# Side-chain swaps in a nanobody against an IPT/TIG domain-containing protein

The target was an IPT/TIG domain-containing protein from Streptomycetaceae.

Target sequence: MSLHIDSIEPPQGEEGQQWVTLRGELDQVTTVCWGDAELSAKDWYEETYPDGHTELDVTVPAGRGTVHVVAFGGGEKSNDVEFTYV

Starting nanobody, numbered sequentially along the chain: QWQLVESGGGLVQAGGSLRLSCTASGRGADLGHMGWYRQTAGNEREWVAFIFKSGTTFYADSVKGRFTISRDNAKNTVYLQMNSLKPEDTAVYYCARYDLSADDSDDYIYWGQGTPVTVSS

Predicted complex (target, then binder):
């Protein structure tokens, strides 16, 4: 079992935007590193679909520029994806 | 310009302990989220441990229960306490700072020079 972020959609947006969706192999995620922010399950809504993928609908934290988003859980660290503040 | 300086590596018998240190120094040398990675010859760097600015920690399964990452923000230093060392822990250990505000994706992780650790059987 391996954490993986397949996509972040939309890949750009504003602080406080609801929602930006992380999609992938994310059912074990407990914490998301979003630039300088540390996000937990209270910061997203989670749904696992019949095809086996999980979506995390994240409220965009404070930040600026382009940041990297990385997920943690289950003794694993995911790949990173980028998000750009507008 | 700031830099990461690692120390504490060396030769140790299996079952022993080492403590690695990584200090950020120079102009603007704040720690961010920090990590430790390790690398053996011919292989990709392997993630070992991660610590958020808040102090929240995560570990790879291969080191969980044996290694502890910690930070001292006043000293701009992150530590890796390595206990119950095994020969398979032999590697060059790299401190990593996540610069998650960078505008260039190629520069989002800043690496130290590495400190070699050898665990003999």
């Amino acid at each position: 079992m391996s954490l993986h972020i397949d996509s972040i959609e939309p890949p750009q947006g504003e602080e406080g935007q609801q929602w930006v969706t992380l999609r992938g192999e994310l059912d074990q995620v407990t914490t998301v590193c979003w630039g300088d922010a540390e996000l937990s399950a209270k910061d997203w809504y989670e749904e696992t679909y019949p095809d086996g993928h999980t979506e995390l609908d994240v409220t965009v934290p404070a930040g600026r520029g382009t940041v990297h988003v990385v997920a943690f859980g289950g003794g694993e660290k995911s790949n990173d994806v980028e998000f750009t503040y507008v | 310009q700031w830099q990461l300086v690692e120390s504490g590596g060396g030769l140790v018998q299996a079952g022993g302990s080492l403590r690695l240190s990584c200090t950020a120094s120079g102009r603007g040398a704040d720690l961010g989220h920090m990590g430790w990675y390790r690398q053996t010859a011919g292989n990709e760097r392997e993630w070992v441990a991660f610590i958020f600015k808040s102090g929240t920690t995560f570990y790879a399964d291969s080191v969980k229960g044996r290694f502890t990452i910690s930070r001292d923000n006043a000293k701009n230093t992150v530590y890796l306490q390595m206990n119950s060392l095994k020969p398979e822990d032999t590697a060059v250990y790299y401190c990593a700072r996540y610069d998650l505000s960078a505008d260039d994706s190629d520069d989002y992780i800043y690496w130290g020079q590495g400190t070699p650790v050898t665990v003999s059987s």

All structures and outcomes reported here were predicted computationally, and none was verified by measurement.

## 1. H33Y+F50T+T56Y

In the starting binder, H33 of CDR1 lay against target C33 and hydrogen-bonded to the backbone of G35 and D36. In CDR2, F50 contacted target F72, and T56 hydrogen-bonded to target E38. Where H33Y+F50T+T56Y was made, predicted affinity slipped.

Y33 reached target E38 and kept its C33 and D36 contacts, and T50 still met F72. The bonds from these positions to G35 and E38 disappeared, which may have outweighed new contacts made by binder S54, Y98 and L100.

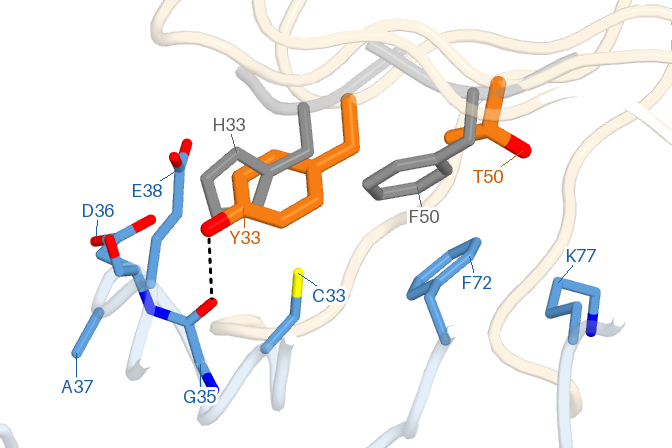
H33Y and F50T near target C33, D36, E38 and F72, with old side chains gray, new ones orange and target residues blue. Dashes in these pictures mark polar contacts in a single prediction; the discussion ignores those that don't recur across predictions.

## 2. H33F

This swap altered only the histidine that touched target C33 and bonded to the G35 and D36 backbone. H33F likely gave a poorer binder than the running best, which remained the starting design.

F33 stayed against C33, but a phenyl ring cannot replace histidine's hydrogen bonds. That loss probably cost more than binder L100 gained by engaging target H68.

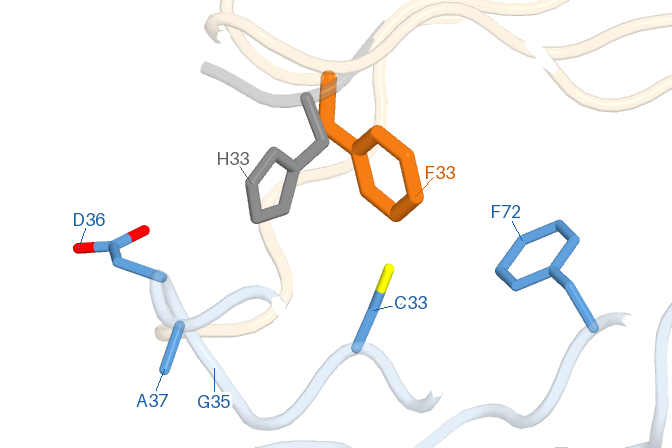
H33F beside target C33, G35 and D36.

## 3. F58W

Binder F58 in CDR2, which rested on target T31 and F72, was enlarged to tryptophan. All told, the F58W variant was predicted to bind the target far more weakly.

No reliable bound arrangement emerged, so its contacts could not be read. The double ring may have been too large for this site.

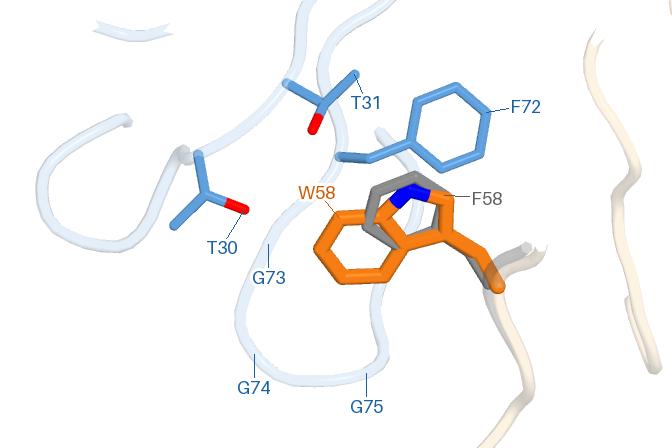
F58W near target T31, F72 and G73.

## 4. H33F+F52A+L100F

H33F was now combined with swaps at F52 in CDR2, which covered target T31, C33, E38 and F72, and at L100 in CDR3, which only grazed target G35 and D36. Predicted affinity after H33F+F52A+L100F improved, and this variant became the running best.

F100 spread across target C33, G35, H68 and V70 and formed a main-chain hydrogen bond with H68. A52 scarcely reached target E38, while F33 lay on C33 and D36. Binder F50 gained contact with target C33, and binder F58 with G73. The new CDR3 ring plausibly compensated for the one removed from CDR2, although the gain could not be assigned to a single swap.

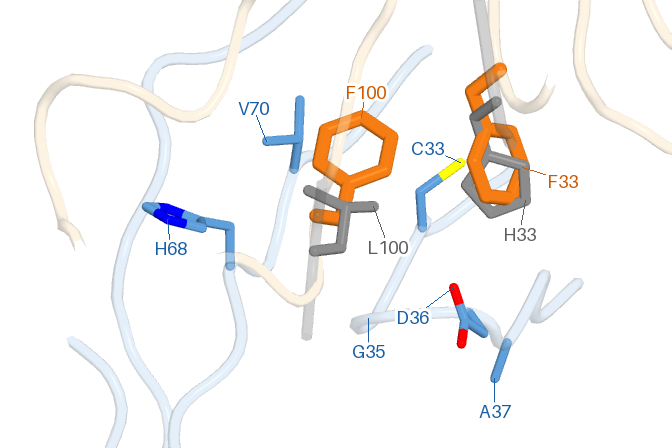
L100F and H33F around target C33, G35, D36, H68 and V70.

## 5. A102S+D103S+I109L

In CDR3, the A102 backbone hydrogen-bonded to target H68, D103 brushed target T66, and I109 had no persistent contact. Where A102S+D103S+I109L was made, modelled affinity was preserved, and the swaps were not kept.

Both serines touched the target only lightly, and L109 remained unengaged. The bond from position 102 and a contact between binder Y108 and target V70 were lost, suggesting that neither was essential.

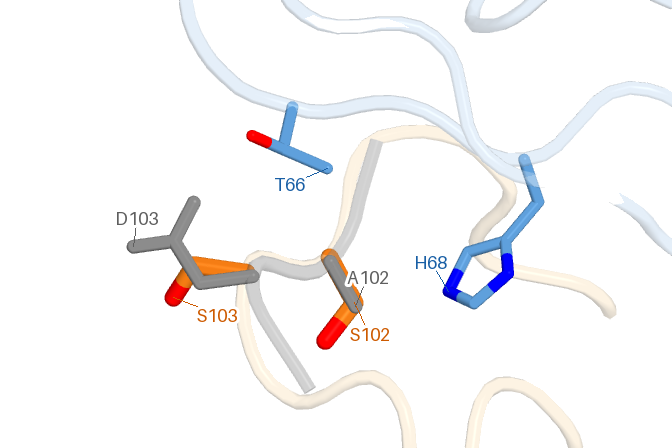
A102S and D103S near target T66 and H68.

## 6. F33T+F100M+S101P

Binder F33 contacted target C33 and D36, F100 covered C33, G35, H68 and V70, and S101 hydrogen-bonded to D36. F33T+F100M+S101P likely produced a far poorer binder than the running best.

T33 made no lasting contact, M100 retained only packing against target H68, and P101 lost the D36 bond. Binder W47, F58 and Y108 also shed contacts. Removing both rings probably uncovered the surface around C33, and proline may have constrained CDR3 unfavorably.

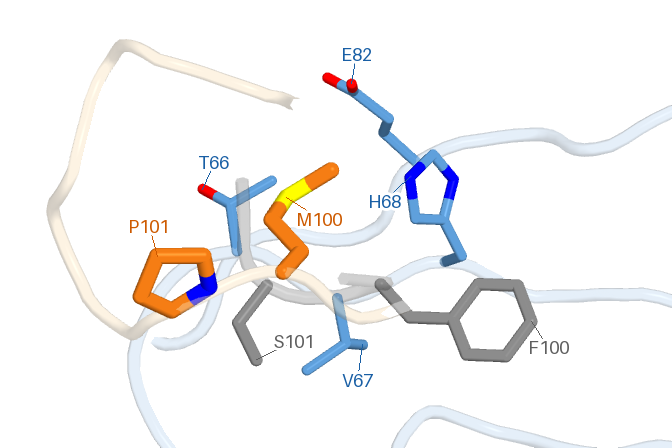
F100M and S101P near target T66, V67 and H68, with the old binder superimposed on the new pose.

## 7. D104S

Binder D104 in CDR3 made only glancing contact with target H68. All told, the D104S variant was expected to bind about as well as the running best, and it was not retained.

S104 skimmed target T66 and E82. The negative charge apparently mattered little at this edge of the interface.

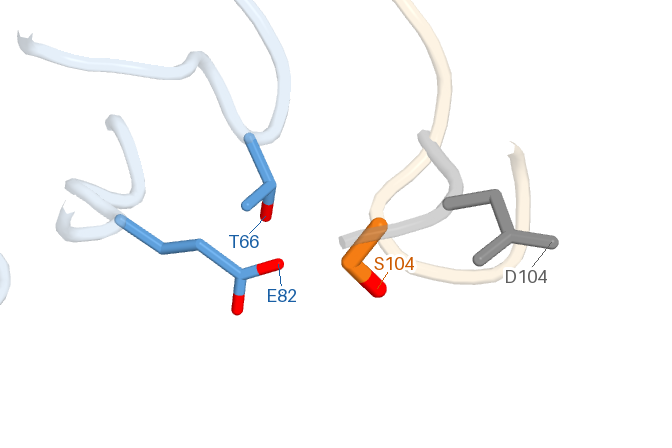
D104S near target T66 and E82.

## 8. F100T

Threonine replaced the binder ring that lay over target C33, G35, H68 and V70. Computed affinity after F100T was sharply reduced.

The variant could not be placed on the target with confidence. As a lone swap, it pointed to a strong dependence on F100, presumably because a short, polar side chain could not span the same surface.

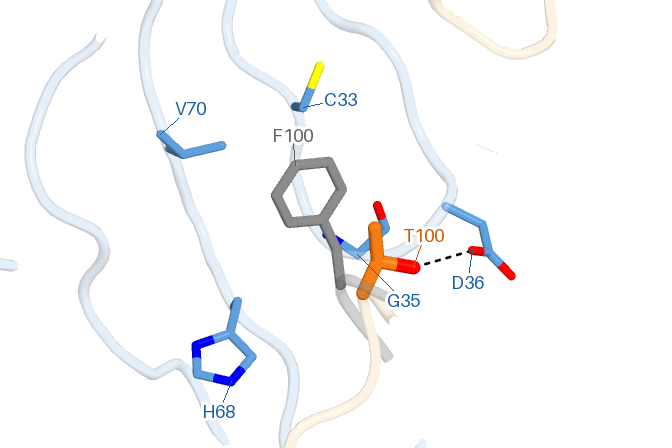
F100T beside target C33, G35, H68 and V70.

## 9. F58H

Binder F58 sat against target T31, F72 and G73. Where F58H was made, predicted affinity climbed steeply, and the variant became the running best.

H58 kept the packing against T31 and F72 and added a hydrogen bond to T31, while binder F33 gained contact with target E38. Histidine seemed to suit this site by offering both a compact ring for F72 and a polar nitrogen for the threonine.

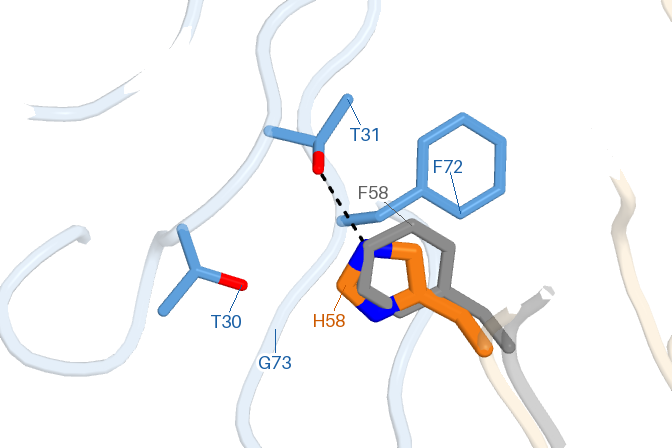
F58H near target T30, T31 and F72.

## 10. F33L+F100N+S101R

Binder F33 and F100 together covered target C33 and its surroundings, and S101 bonded to target D36. F33L+F100N+S101R likely made a much poorer binder than the running best.

L33 held only C33. N100 hydrogen-bonded to D36 but left target C33, H68 and V70, and R101 made only marginal contacts. Binder A102 gained contacts with target T66 and H68, whereas Y98 lost target K77. The new interactions apparently could not substitute for broad aromatic packing.

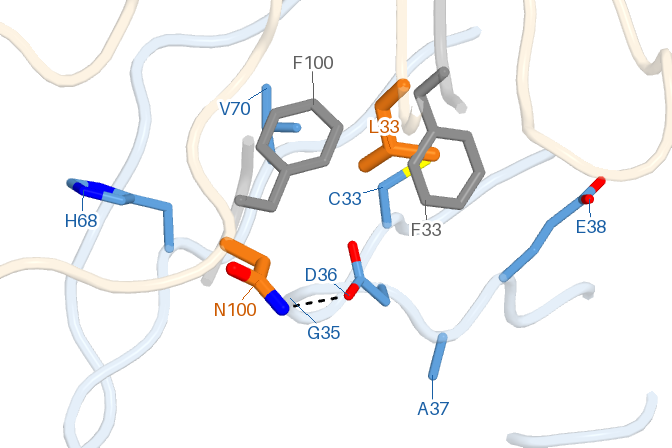
F100N and F33L around target C33, D36, H68 and V70.

## 11. A102E

Binder A102 engaged target H68 through a backbone hydrogen bond. All told, the A102E variant was modelled to bind no differently, and alanine was retained.

E102 lay loosely by target T66 and H68 without that bond. As with the earlier serine, the position appeared tolerant.

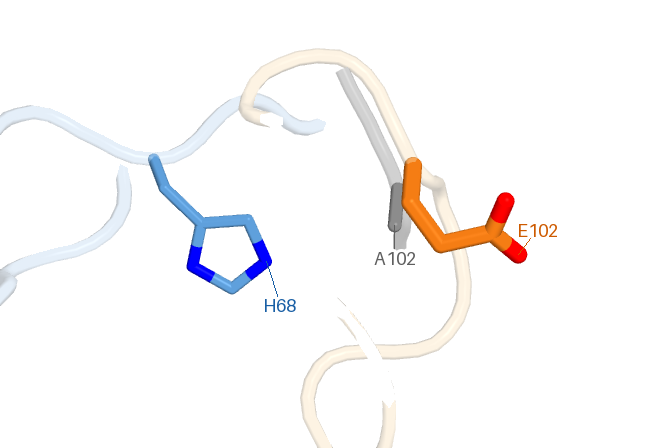
A102E beside target H68.

## 12. F33R+A52K+S105N

Binder F33 rested on target C33, D36 and E38. A52 just reached E38, and S105 in CDR3 brushed target H68 and E82. Predicted affinity after F33R+A52K+S105N was greatly reduced.

No dependable complex was obtained. Although positive charges might seem to complement target D36 and E38, the long side chains may have fitted poorly around C33. The individual effects were unresolved.

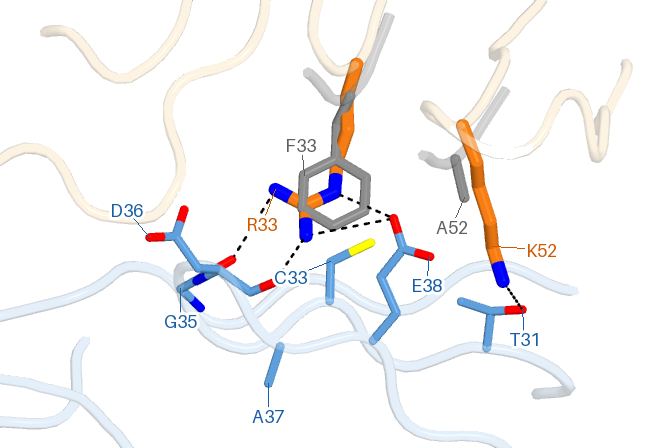
F33R and A52K near target C33, D36 and E38.

## 13. Y108F

Binder Y108 in CDR3 leaned on target H68 and D80. Where Y108F removed its hydroxyl, computed affinity was preserved, and the running best stood.

F108 kept both contacts, suggesting that the hydroxyl was dispensable. Elsewhere, binder D104 gained a backbone hydrogen bond to H68, and Y98 lost contact with target K77.

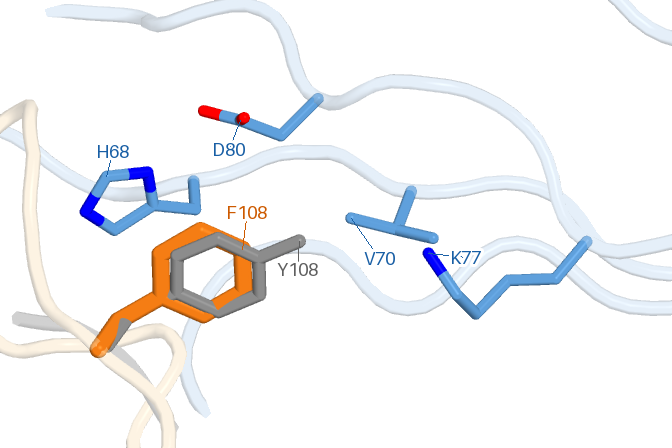
Y108F near target H68, V70 and D80.

## 14. F33I+S54Y+Y108I

Binder F33 touched target C33, D36 and E38, S54 in CDR2 hydrogen-bonded to E38, and Y108 met H68 and D80. F33I+S54Y+Y108I likely yielded a far poorer binder than the running best.

I108 preserved its predecessor's contacts, but I33 only grazed target C33 and G35, and Y54 lost the E38 bond. Positions 33 and 54 were therefore the likelier causes, though neither swap was isolated.

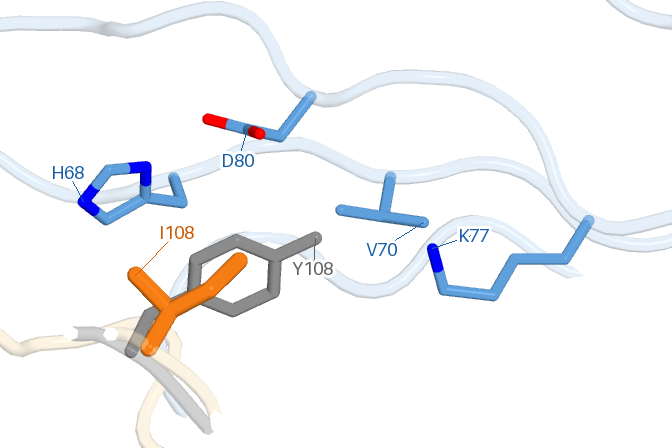
Y108I near target H68, K77 and D80.

## 15. H58Y

Binder H58 hydrogen-bonded to target T31 and nestled against T31 and F72. All told, the H58Y variant was predicted to bind much more weakly.

Y58 kept that packing and bonded to both target T30 and T31, so its own contacts did not explain the decline. Binder T56 did lose its bond to target E38, hinting that the longer side chain displaced CDR2. A size limit would also fit the tryptophan result.

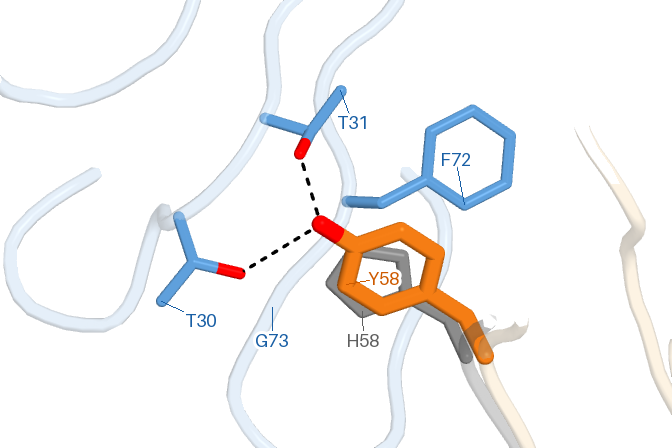
H58Y beside target T30, T31 and F72.

## 16. D103A

Binder D103 lay at the margin, lightly touching target T66. Expected affinity after D103A was essentially unchanged, and the swap was not adopted.

A103 made the same faint contact, consistent with a minor role for this side chain.

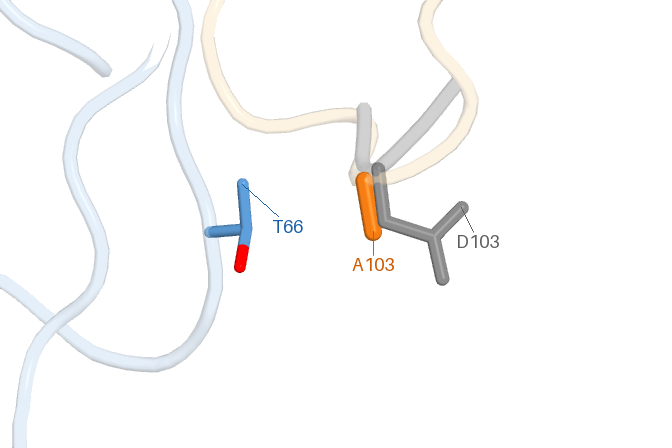
D103A near target T66.

## 17. H58F+Y98D+F100L

Binder H58 bonded to target T31, Y98 in CDR3 lay against K77, and F100 covered C33, G35, H68 and V70. Where H58F+Y98D+F100L was made, predicted affinity fell sharply.

F58 lacked the T31 bond, reversing an earlier favorable swap. D98 formed a salt bridge with K77 but approached the like-charged target D80. L100 and binder F50 both lost target C33, and F33 lost E38. These changes probably outweighed the salt bridge together.

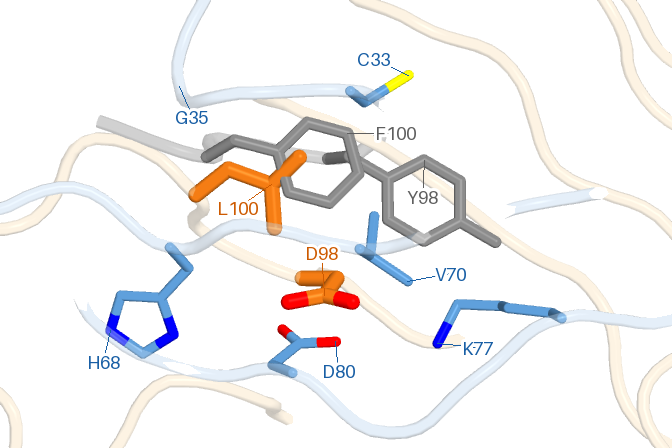
F100L and Y98D near target C33, H68, K77 and D80.

## Overall best design and target preferences

The best design was variant 9, carrying H33F+F52A+F58H+L100F. It was predicted to bind far better than the starting nanobody, and its interface was modelled with confidence.

Final sequence: QWQLVESGGGLVQAGGSLRLSCTASGRGADLGFMGWYRQTAGNEREWVAFIAKSGTTHYADSVKGRFTISRDNAKNTVYLQMNSLKPEDTAVYYCARYDFSADDSDDYIYWGQGTPVTVSS

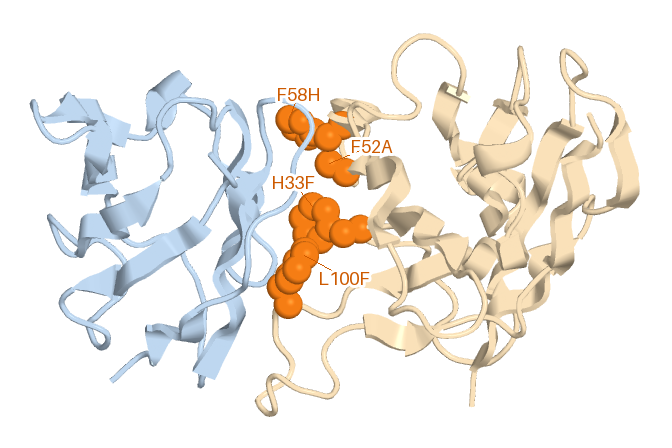
The final complex, with the target pale blue, the binder pale orange and the H33F+F52A+F58H+L100F side chains as orange spheres.

The predictions favored aromatic coverage around target C33, H68 and V70, supplied by binder F100 together with F33. Phenylalanine at 33 depended on context, being unfavorable alone but accommodated alongside A52 and F100. At binder position 58, the compact, hydrogen-bonding histidine ring suited target T31 and F72 much better than phenylalanine, tyrosine or tryptophan.

Further rings supported this core: framework W47 and CDR2 F50 on target F72, Y98 on K77, and tyrosine or phenylalanine at 108 on H68 and D80. Small hydroxyl residues met the target's acids, with binder S54 and T56 bonding to E38 and S101 to D36.

The predictions disfavored threonine at binder position 100 and bulkier rings at 58. They also disfavored combinations that removed the rings at 33 or 100, put tyrosine at 54 or 56, or introduced long basic side chains near the target's acids. The swaps tested at binder positions 102 to 104 were tolerated but offered no predicted gain.